Client: The target is a bacterial YgjP-like metallopeptidase domain-containing protein: MYTYQTGNQTIDYKIEVVPNRTDITVQICDKEGVKVIIPRGLNENNVRSIIARKATWILKQLNGSQPAEEKPAAPKKEAVKKETAKKEAPKAAASAAKTGSFEEGDKFPYLGRQYRLNIVRGDVAKAEMTFRAKFIATVPQSWNEQQTNEGIGQLLTEWYQGRAGEKFQEALKSVKKAADNAPESVKWDELGEEYATTQDNTIVLNWRLLTAPLATIEYVIASQFTNADELFEDAAERKQWLSDNTLNAF

The starting binder is this nanobody: QVQLVESGGGLVQAGGSLRLSCAASESISSFYSMGWFRQAPGPEREFVATIKLSDGTTYYRNSVKGRFTISRDNAKNTVYLQMNNMKPEDTAVYYCAAFRPGFGWPFRSAYYWGQGTQVTVSS

Predicted starting complex, target first:
């Protein structure tokens, strides 16, 4: 049993490993509560990031049959429905979300803070994303669920990649004030699960590192060319985020 | 149905060399990148090397730089990992992976994986 805290609420969940699956599923059911079904090779930080992303959806599902008033639903205990269902109640009240879907209120990290996704269907020819204290994806009204998921995923990726260069250069500029031998520039690329590498005296950062606080990004930059633990008085706090988080590669 | 088939694993003495191959069932130019990951006894899989298929740019885990070289042969739809000066800590199951950009988040669903090949480095 694992626990995730978000604001004043907690989400208790279990992890089930099914070695041969290729996806990650968050299930919510009456008997088992919240369960995350994962393939082999994931760790607790990977699963916690998925819970964090879906926390709004999870909490809504746990409360979703009962609006803000938390009352027991006035079930239609009338025998009519029970009599018609006496053969077997519908199997599972379980809800499931796969890692490739996007829902209203899903949370995505940016510079160490979580921001909600707001999905707006509009009379637009092309999907767009703007950021105003939340991610606002405006998608064509004609899109089905698959088109919406594909489009939002691409918009998020493009949004992060479009900001990575400026933010990483800003972080390098800050590191240069503290260190003498910093490289002149920093680039970004897709590095999978790696934070950074150095190629021909150029630091290359994973664009996914933009999810981390600026202080953590600065630590990663410094660690490529000097002793970052000695450079920063708060080095332990800066690098702790890396131990507690994943680059959300899932 | 993308399929990746690894070969070339086995037993090698410390200081020795092995060459892994990964044959893809379709043109490798259709992927953003291909690469190698490894999993030692223990829970975590770690990145080893990737090659960006549009321009041949390569990236390596720091602990293997200078010892491992990733390369490709587009005509054979194959990616290679040349592993030189091997060390006992390189012992792992090595997985080929191909990345095709899909829906952004979470990113893991955009990878295709091989079945893995065992590499063992004896002292």

How does it sit on the target?

Consultant: It has no reliably predicted position, so none of its residues has a known partner. Every structure and binding effect here is computed rather than measured. Numbering runs sequentially along each chain, without an antibody scheme, and all mutations are in the binder.

Client: What does F99I do, in CDR3?

Consultant: Phe99 has no assignable contacts, and replacing it is predicted to weaken binding. The binder remains unplaced, so there is no interface to explain why. The starting design stays the incumbent, meaning the best so far.

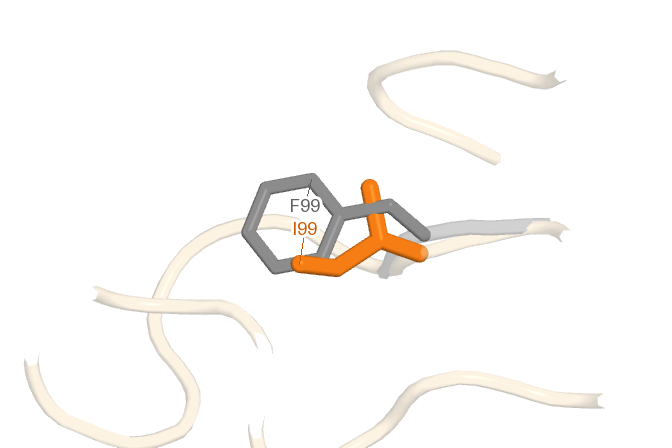
F99I with no target residue near enough to draw; close-ups show old side chains in gray, new ones in orange and target residues in blue. Throughout, dashed lines are the polar contacts of just the one model drawn; some don't hold up in repeat predictions, and the text doesn't count them.

Client: And Y32W, in CDR1?

Consultant: Tyr32 likewise has no known partner. Predicted binding weakens, and the larger ring brings no dependable placement. The mutation is dropped.

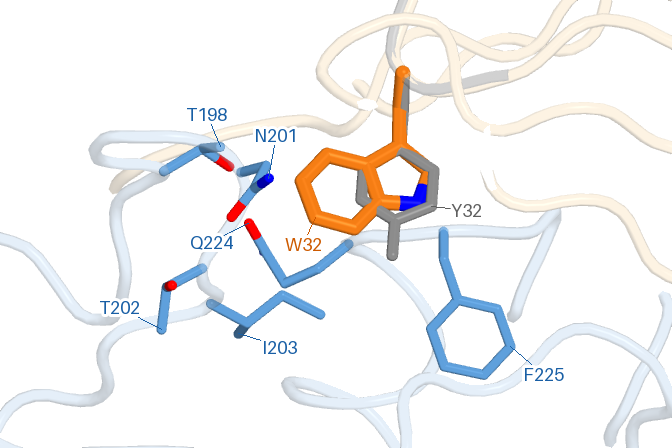
Y32W, with target residues including Thr198, Asn201 and Gln224.

Client: What about L53M and T58A in CDR2, with R100S and P106G in CDR3?

Consultant: None of the old residues has defined contacts, and predicted binding is essentially unchanged. Ala58 grazes the target's Gln199, and Gly106 brushes its Thr99, Asn248 and Phe250, while Met53 and Ser100 find no lasting partner. Such light contact apparently adds little, and the incumbent stays.

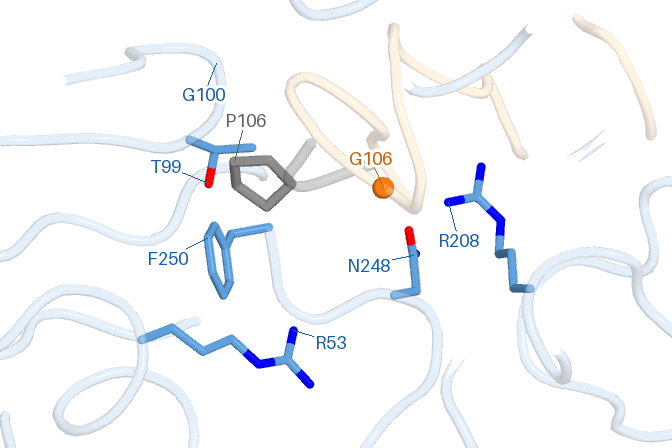
P106G, with target residues including Thr99, Asn248 and Phe250.

Client: Suppose Y59K in CDR2 joins F99G, F103P and F107L in CDR3.

Consultant: These replace aromatic residues whose partners are unknown. The combination is predicted to weaken binding and is discarded. With the binder still unplaced, no single mutation can be blamed.

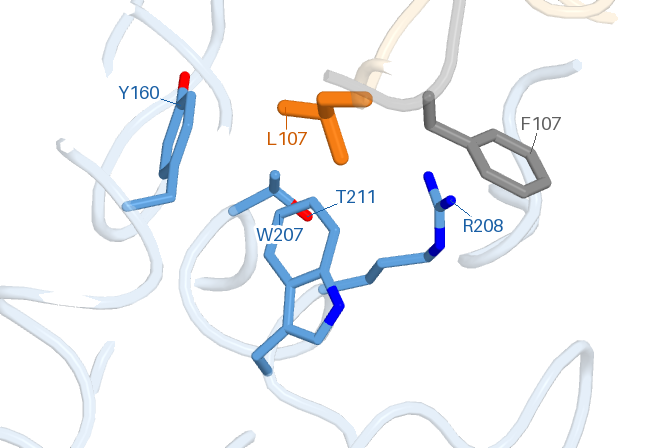
F107L, with the target's Tyr160, Trp207, Arg208 and Thr211.

Client: How do Y32N, L53M, G102P and P106H fare together?

Consultant: They span all three CDRs, again at positions without established contacts. Weaker binding is predicted, so the incumbent holds. Moving a proline could reshape CDR3, but no trustworthy complex emerges to test that idea.

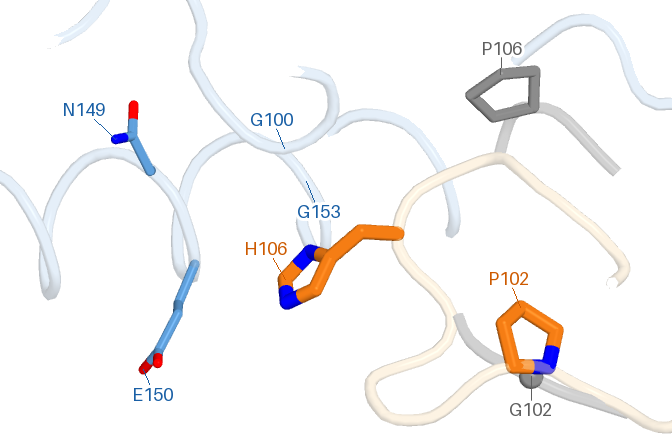
P106H and G102P, with the target's Gly100, Asn149, Glu150 and Gly153.

Client: And Y32N with L53M, T58A and P106G?

Consultant: The original residues have no known contacts, and this design too is predicted to weaken binding. It differs from the earlier neutral combination by carrying Y32N and lacking R100S. Either could matter, and its position is too uncertain to say. It is set aside.

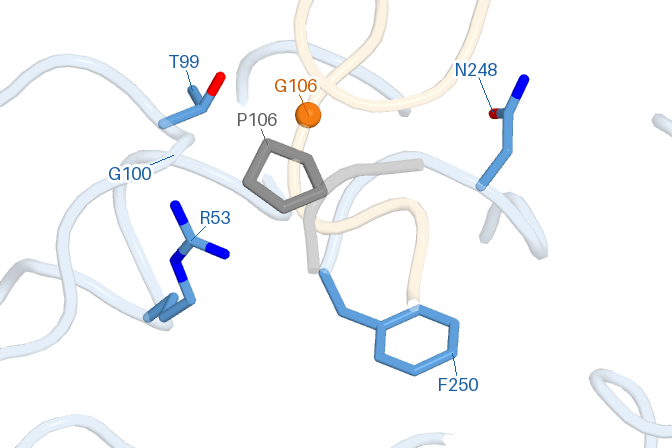
P106G, with target residues including Arg53, Thr99 and Phe250.

Client: What happens with S54D in CDR2 and G102E, F107Q and A110S in CDR3?

Consultant: None of the outgoing residues has an identifiable partner. This set is predicted to strengthen binding greatly, and it becomes the incumbent. The binder now has a defined position, yet Gln107 only skims the target's Ile24, Arg53 and Ala249, and Asp54, Glu102 and Ser110 make no persistent contact.

Those contacts do not explain the gain. The more polar residues may favor a loop shape or orientation that lets unchanged residues engage, but none can be credited alone.

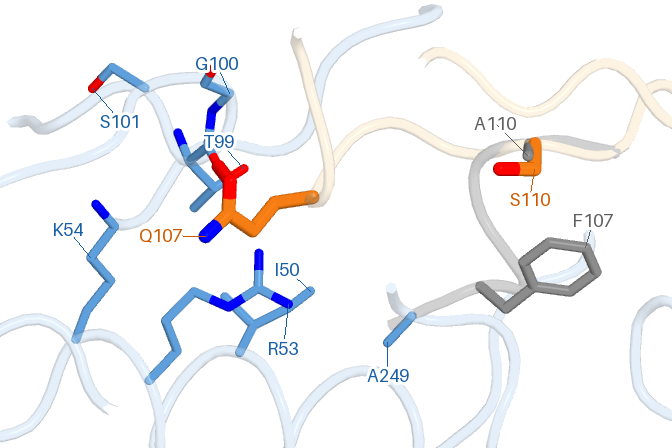
F107Q and A110S, with target residues including Ile50, Arg53 and Ala249.

Client: From that incumbent, what does Y59N do?

Consultant: The binder's Tyr59, in CDR2, hydrogen-bonds to the target's Asp189 and lies against it and Leu191, Thr197, Gln199 and Val204, a surface made mostly of strands. The mutation is predicted to weaken binding sharply, and the defined placement is lost. Asparagine can hydrogen-bond, but probably lacks the reach and broad face to cover this patch. Tyr59 stays.

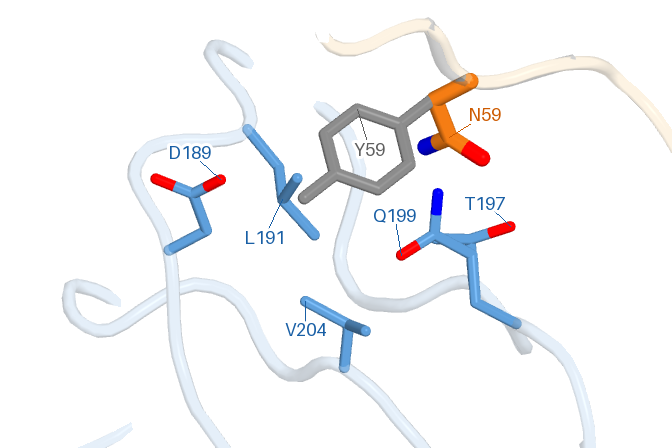
Y59N, with the target's Asp189, Leu191, Thr197, Gln199 and Val204.

Client: What about Y32N, P106R, Q107F and S109N?

Consultant: Tyr32 hydrogen-bonds to the target's Asp189 and rests on its Glu190. Pro106 has no regular partner, Gln107 has its glancing contacts, and Ser109 brushes the target's Thr22, Pro39 and Leu42. Predicted binding weakens greatly, with no reliable complex remaining. Losing Tyr32's hydrogen bond could contribute, as could the bulkier CDR3 residues. The incumbent is retained.

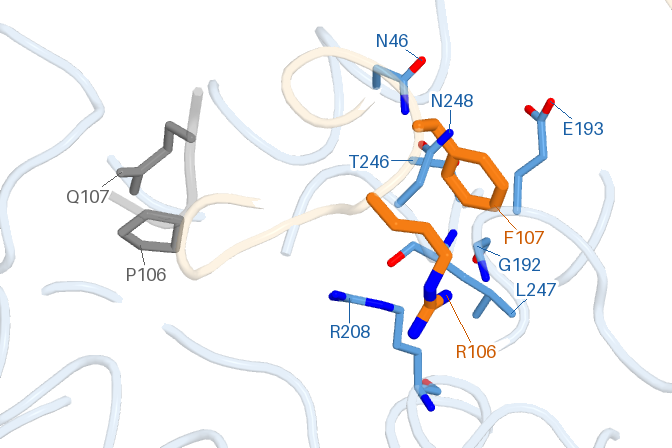
P106R and Q107F, with target residues including Glu193, Arg208 and Asn248.

Client: And F99I, Q107N, S110D and Y111S, all in CDR3?

Consultant: Phe99 lies against the target's Glu190 and Gly192. Tyr111 covers the target's Gly192 and Glu193 and hydrogen-bonds to the Glu193 backbone. Gln107 contributes little contact, and Ser110 nothing consistent.

Much weaker binding is predicted, and the binder loses its placement. Glycine leaves a loop's backbone exposed to flat rings, so removing both aromatics is a plausible cause, though not an isolated one. None of these is kept.

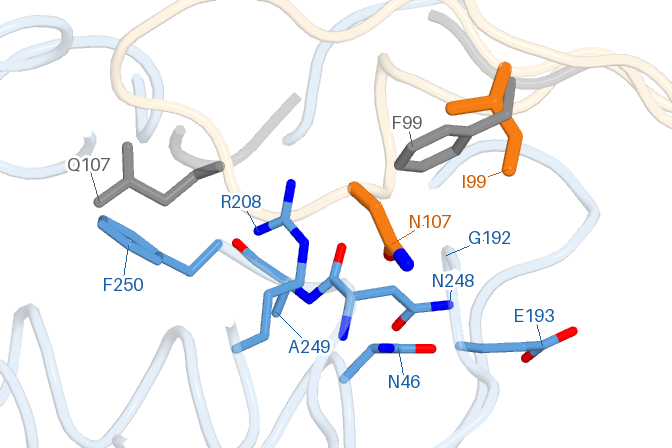
Q107N and F99I, with target residues including Gly192, Glu193 and Asn248.

Client: What does S110D do alone?

Consultant: Ser110 has no stable contact, yet the mutation is predicted to weaken binding, though less than the whole set. Asp110 finds no partner either, so contacts give no explanation. Added negative charge may be unwelcome beside the binder's Tyr111, which meets an acidic target loop. Ser110 remains.

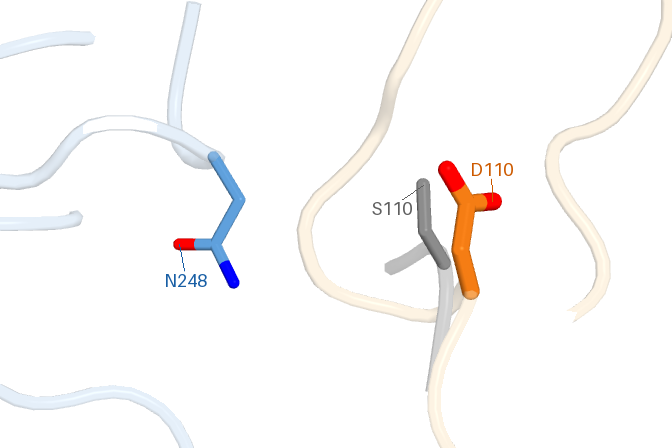
S110D, with the target's Asn248.

Client: How about F103P by itself?

Consultant: Phe103 sits against Gly153 and Thr157 on a target helix. Proline is predicted to strengthen binding, making this the new incumbent. Pro103 keeps only the Gly153 contact, and the binder shifts: its Gln107 now rests on the target's Thr211, and its Tyr111 also reaches Asn248.

Proline restricts the backbone, so it may hold CDR3 in a better-fitting shape. The same mutation appeared in a losing combination earlier, which shows how little a group's result says about each member.

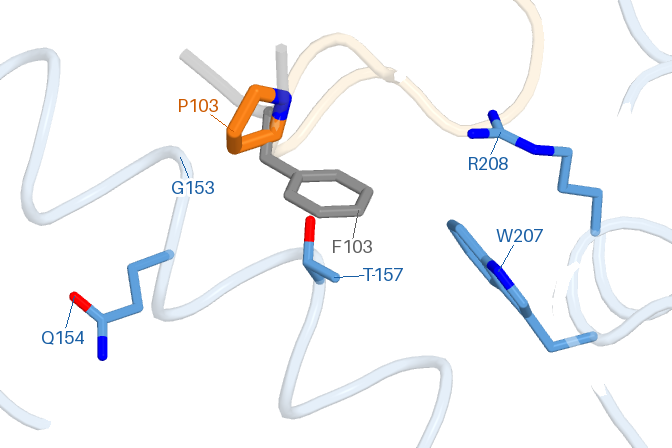
F103P, with target residues including Gly153, Thr157 and Arg208.

Client: What does Y111R do to this incumbent?

Consultant: Tyr111 contacts the target's Gly192, Glu193 and Asn248, with its hydrogen bond to the Glu193 backbone. Arginine is predicted to weaken binding severely, leaving no dependable placement. Although its charge complements glutamate, the site seems to need a flat ring with a well-placed hydroxyl. Tyr111 is kept.

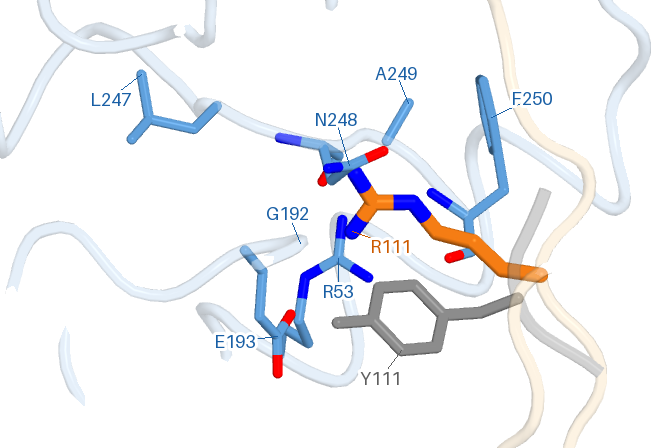
Y111R, with target residues including Gly192, Glu193 and Asn248.

Client: And Y32N, L53M, P103F and Q107F?

Consultant: Tyr32 holds the target's Asp189 and Glu190, Leu53 has no steady partner, Pro103 meets the target's Gly153, and Gln107 its Thr211. A large weakening of binding is predicted, so the incumbent stands.

The binder moves, and Asn32 and Met53 make no lasting contact. Phe103 touches the target's Gly153 and Gln154, while Phe107 lies on its Ile24 and Ile50. That hydrophobic contact evidently does not repay the losses, which may include Tyr32's hydrogen bond and the proline's restraint.

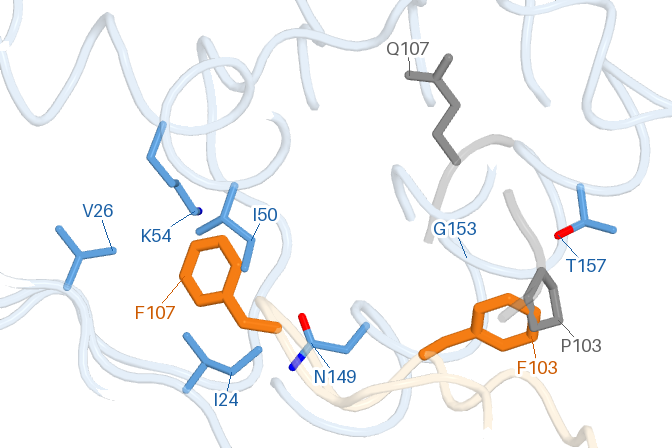
Q107F and P103F, with target residues including Ile24, Ile50 and Gly153.

Client: What about F99R?

Consultant: Phe99 rests on the target's Glu190 and Gly192. Predicted binding becomes far weaker, and the binder can no longer be placed reliably. As at position 111, a flexible cation seems a poor substitute for a ring lying against this loop, despite the nearby acid. Phe99 stays.

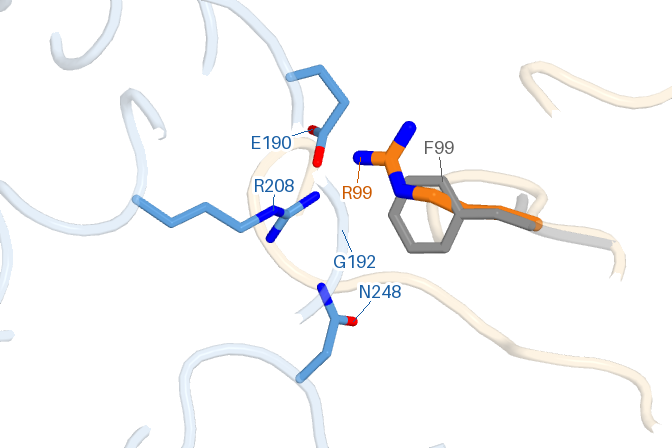
F99R, with the target's Glu190, Gly192, Arg208 and Asn248.

Client: And Y59W?

Consultant: Tyr59 still hydrogen-bonds to the target's Asp189 and spans its Leu191, Thr197, Gln199 and Val204. Tryptophan is predicted to weaken binding greatly, with the placement again lost, and is rejected. It is aromatic, but bulkier and without the hydroxyl. Taken with Y59N, this suggests the patch needs tyrosine's particular size and hydrogen-bond geometry.

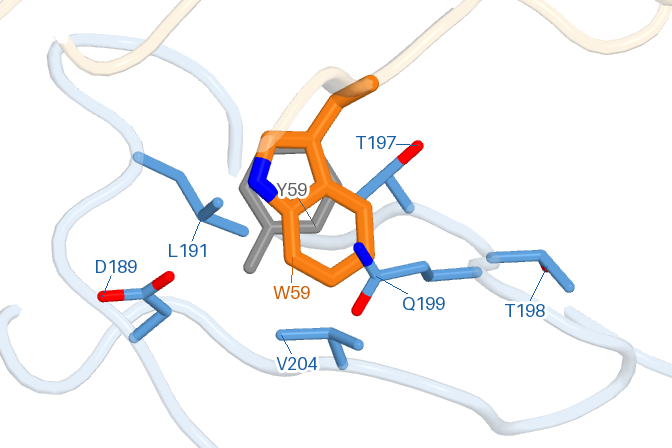
Y59W, with target residues including Asp189, Leu191, Thr197 and Val204.

Client: Which design is best overall?

Consultant: The one carrying S54D, G102E, F103P, F107Q and A110S. It is predicted to bind far more strongly than the start, with a confidently modelled interface. Its sequence is: QVQLVESGGGLVQAGGSLRLSCAASESISSFYSMGWFRQAPGPEREFVATIKLDDGTTYYRNSVKGRFTISRDNAKNTVYLQMNNMKPEDTAVYYCAAFRPEPGWPQRSSYYWGQGTQVTVSS

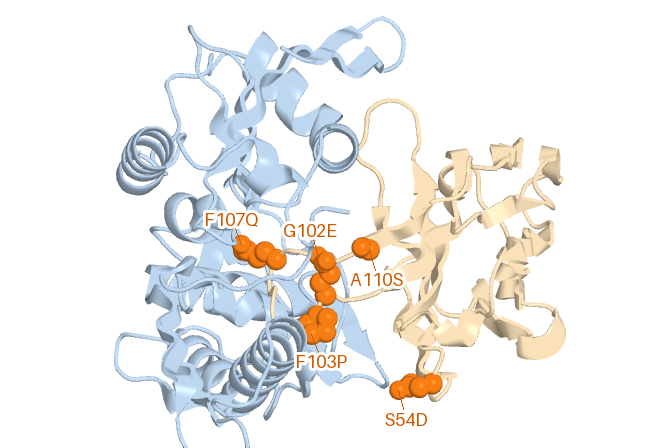
The whole final complex, with the target pale blue, the binder pale orange and side chains that differ from the start as orange spheres.

Client: So what does this target want from a binder?

Consultant: The predictions favor aromatic side chains along the target's stretch from Asp189 to Glu194. The best evidence is for the binder's Tyr59, Phe99 and Tyr111, where every single replacement tried weakens predicted binding. The binder's Tyr32 and Lys52 add a hydrogen bond and a salt bridge to Asp189, though Tyr32's role is less cleanly tested. Its framework helps too, with Phe37 on the target's Glu193, Phe47 on Glu194, and Tyr60 and Lys65 hydrogen-bonding to Thr197 and Thr198.

Against the target's helices, the predictions favor a compact CDR3 tip with proline at 103. The binder's Gly104 backbone hydrogen-bonds to the target's Gly153 and Thr157. Its Trp105 and Pro106 backbones and Ser109 hydrogen-bond to the target's Arg208, while Pro106 nestles against Pro109, Tyr160, Trp207 and Thr211. The binder's polar Asp54, Glu102, Gln107 and Ser110 are favored as a group.

The predictions argue against shrinking or enlarging Tyr59, placing aspartate at 110, and trading the rings at 99 and 111 for arginine simply because the neighboring target loop is acidic.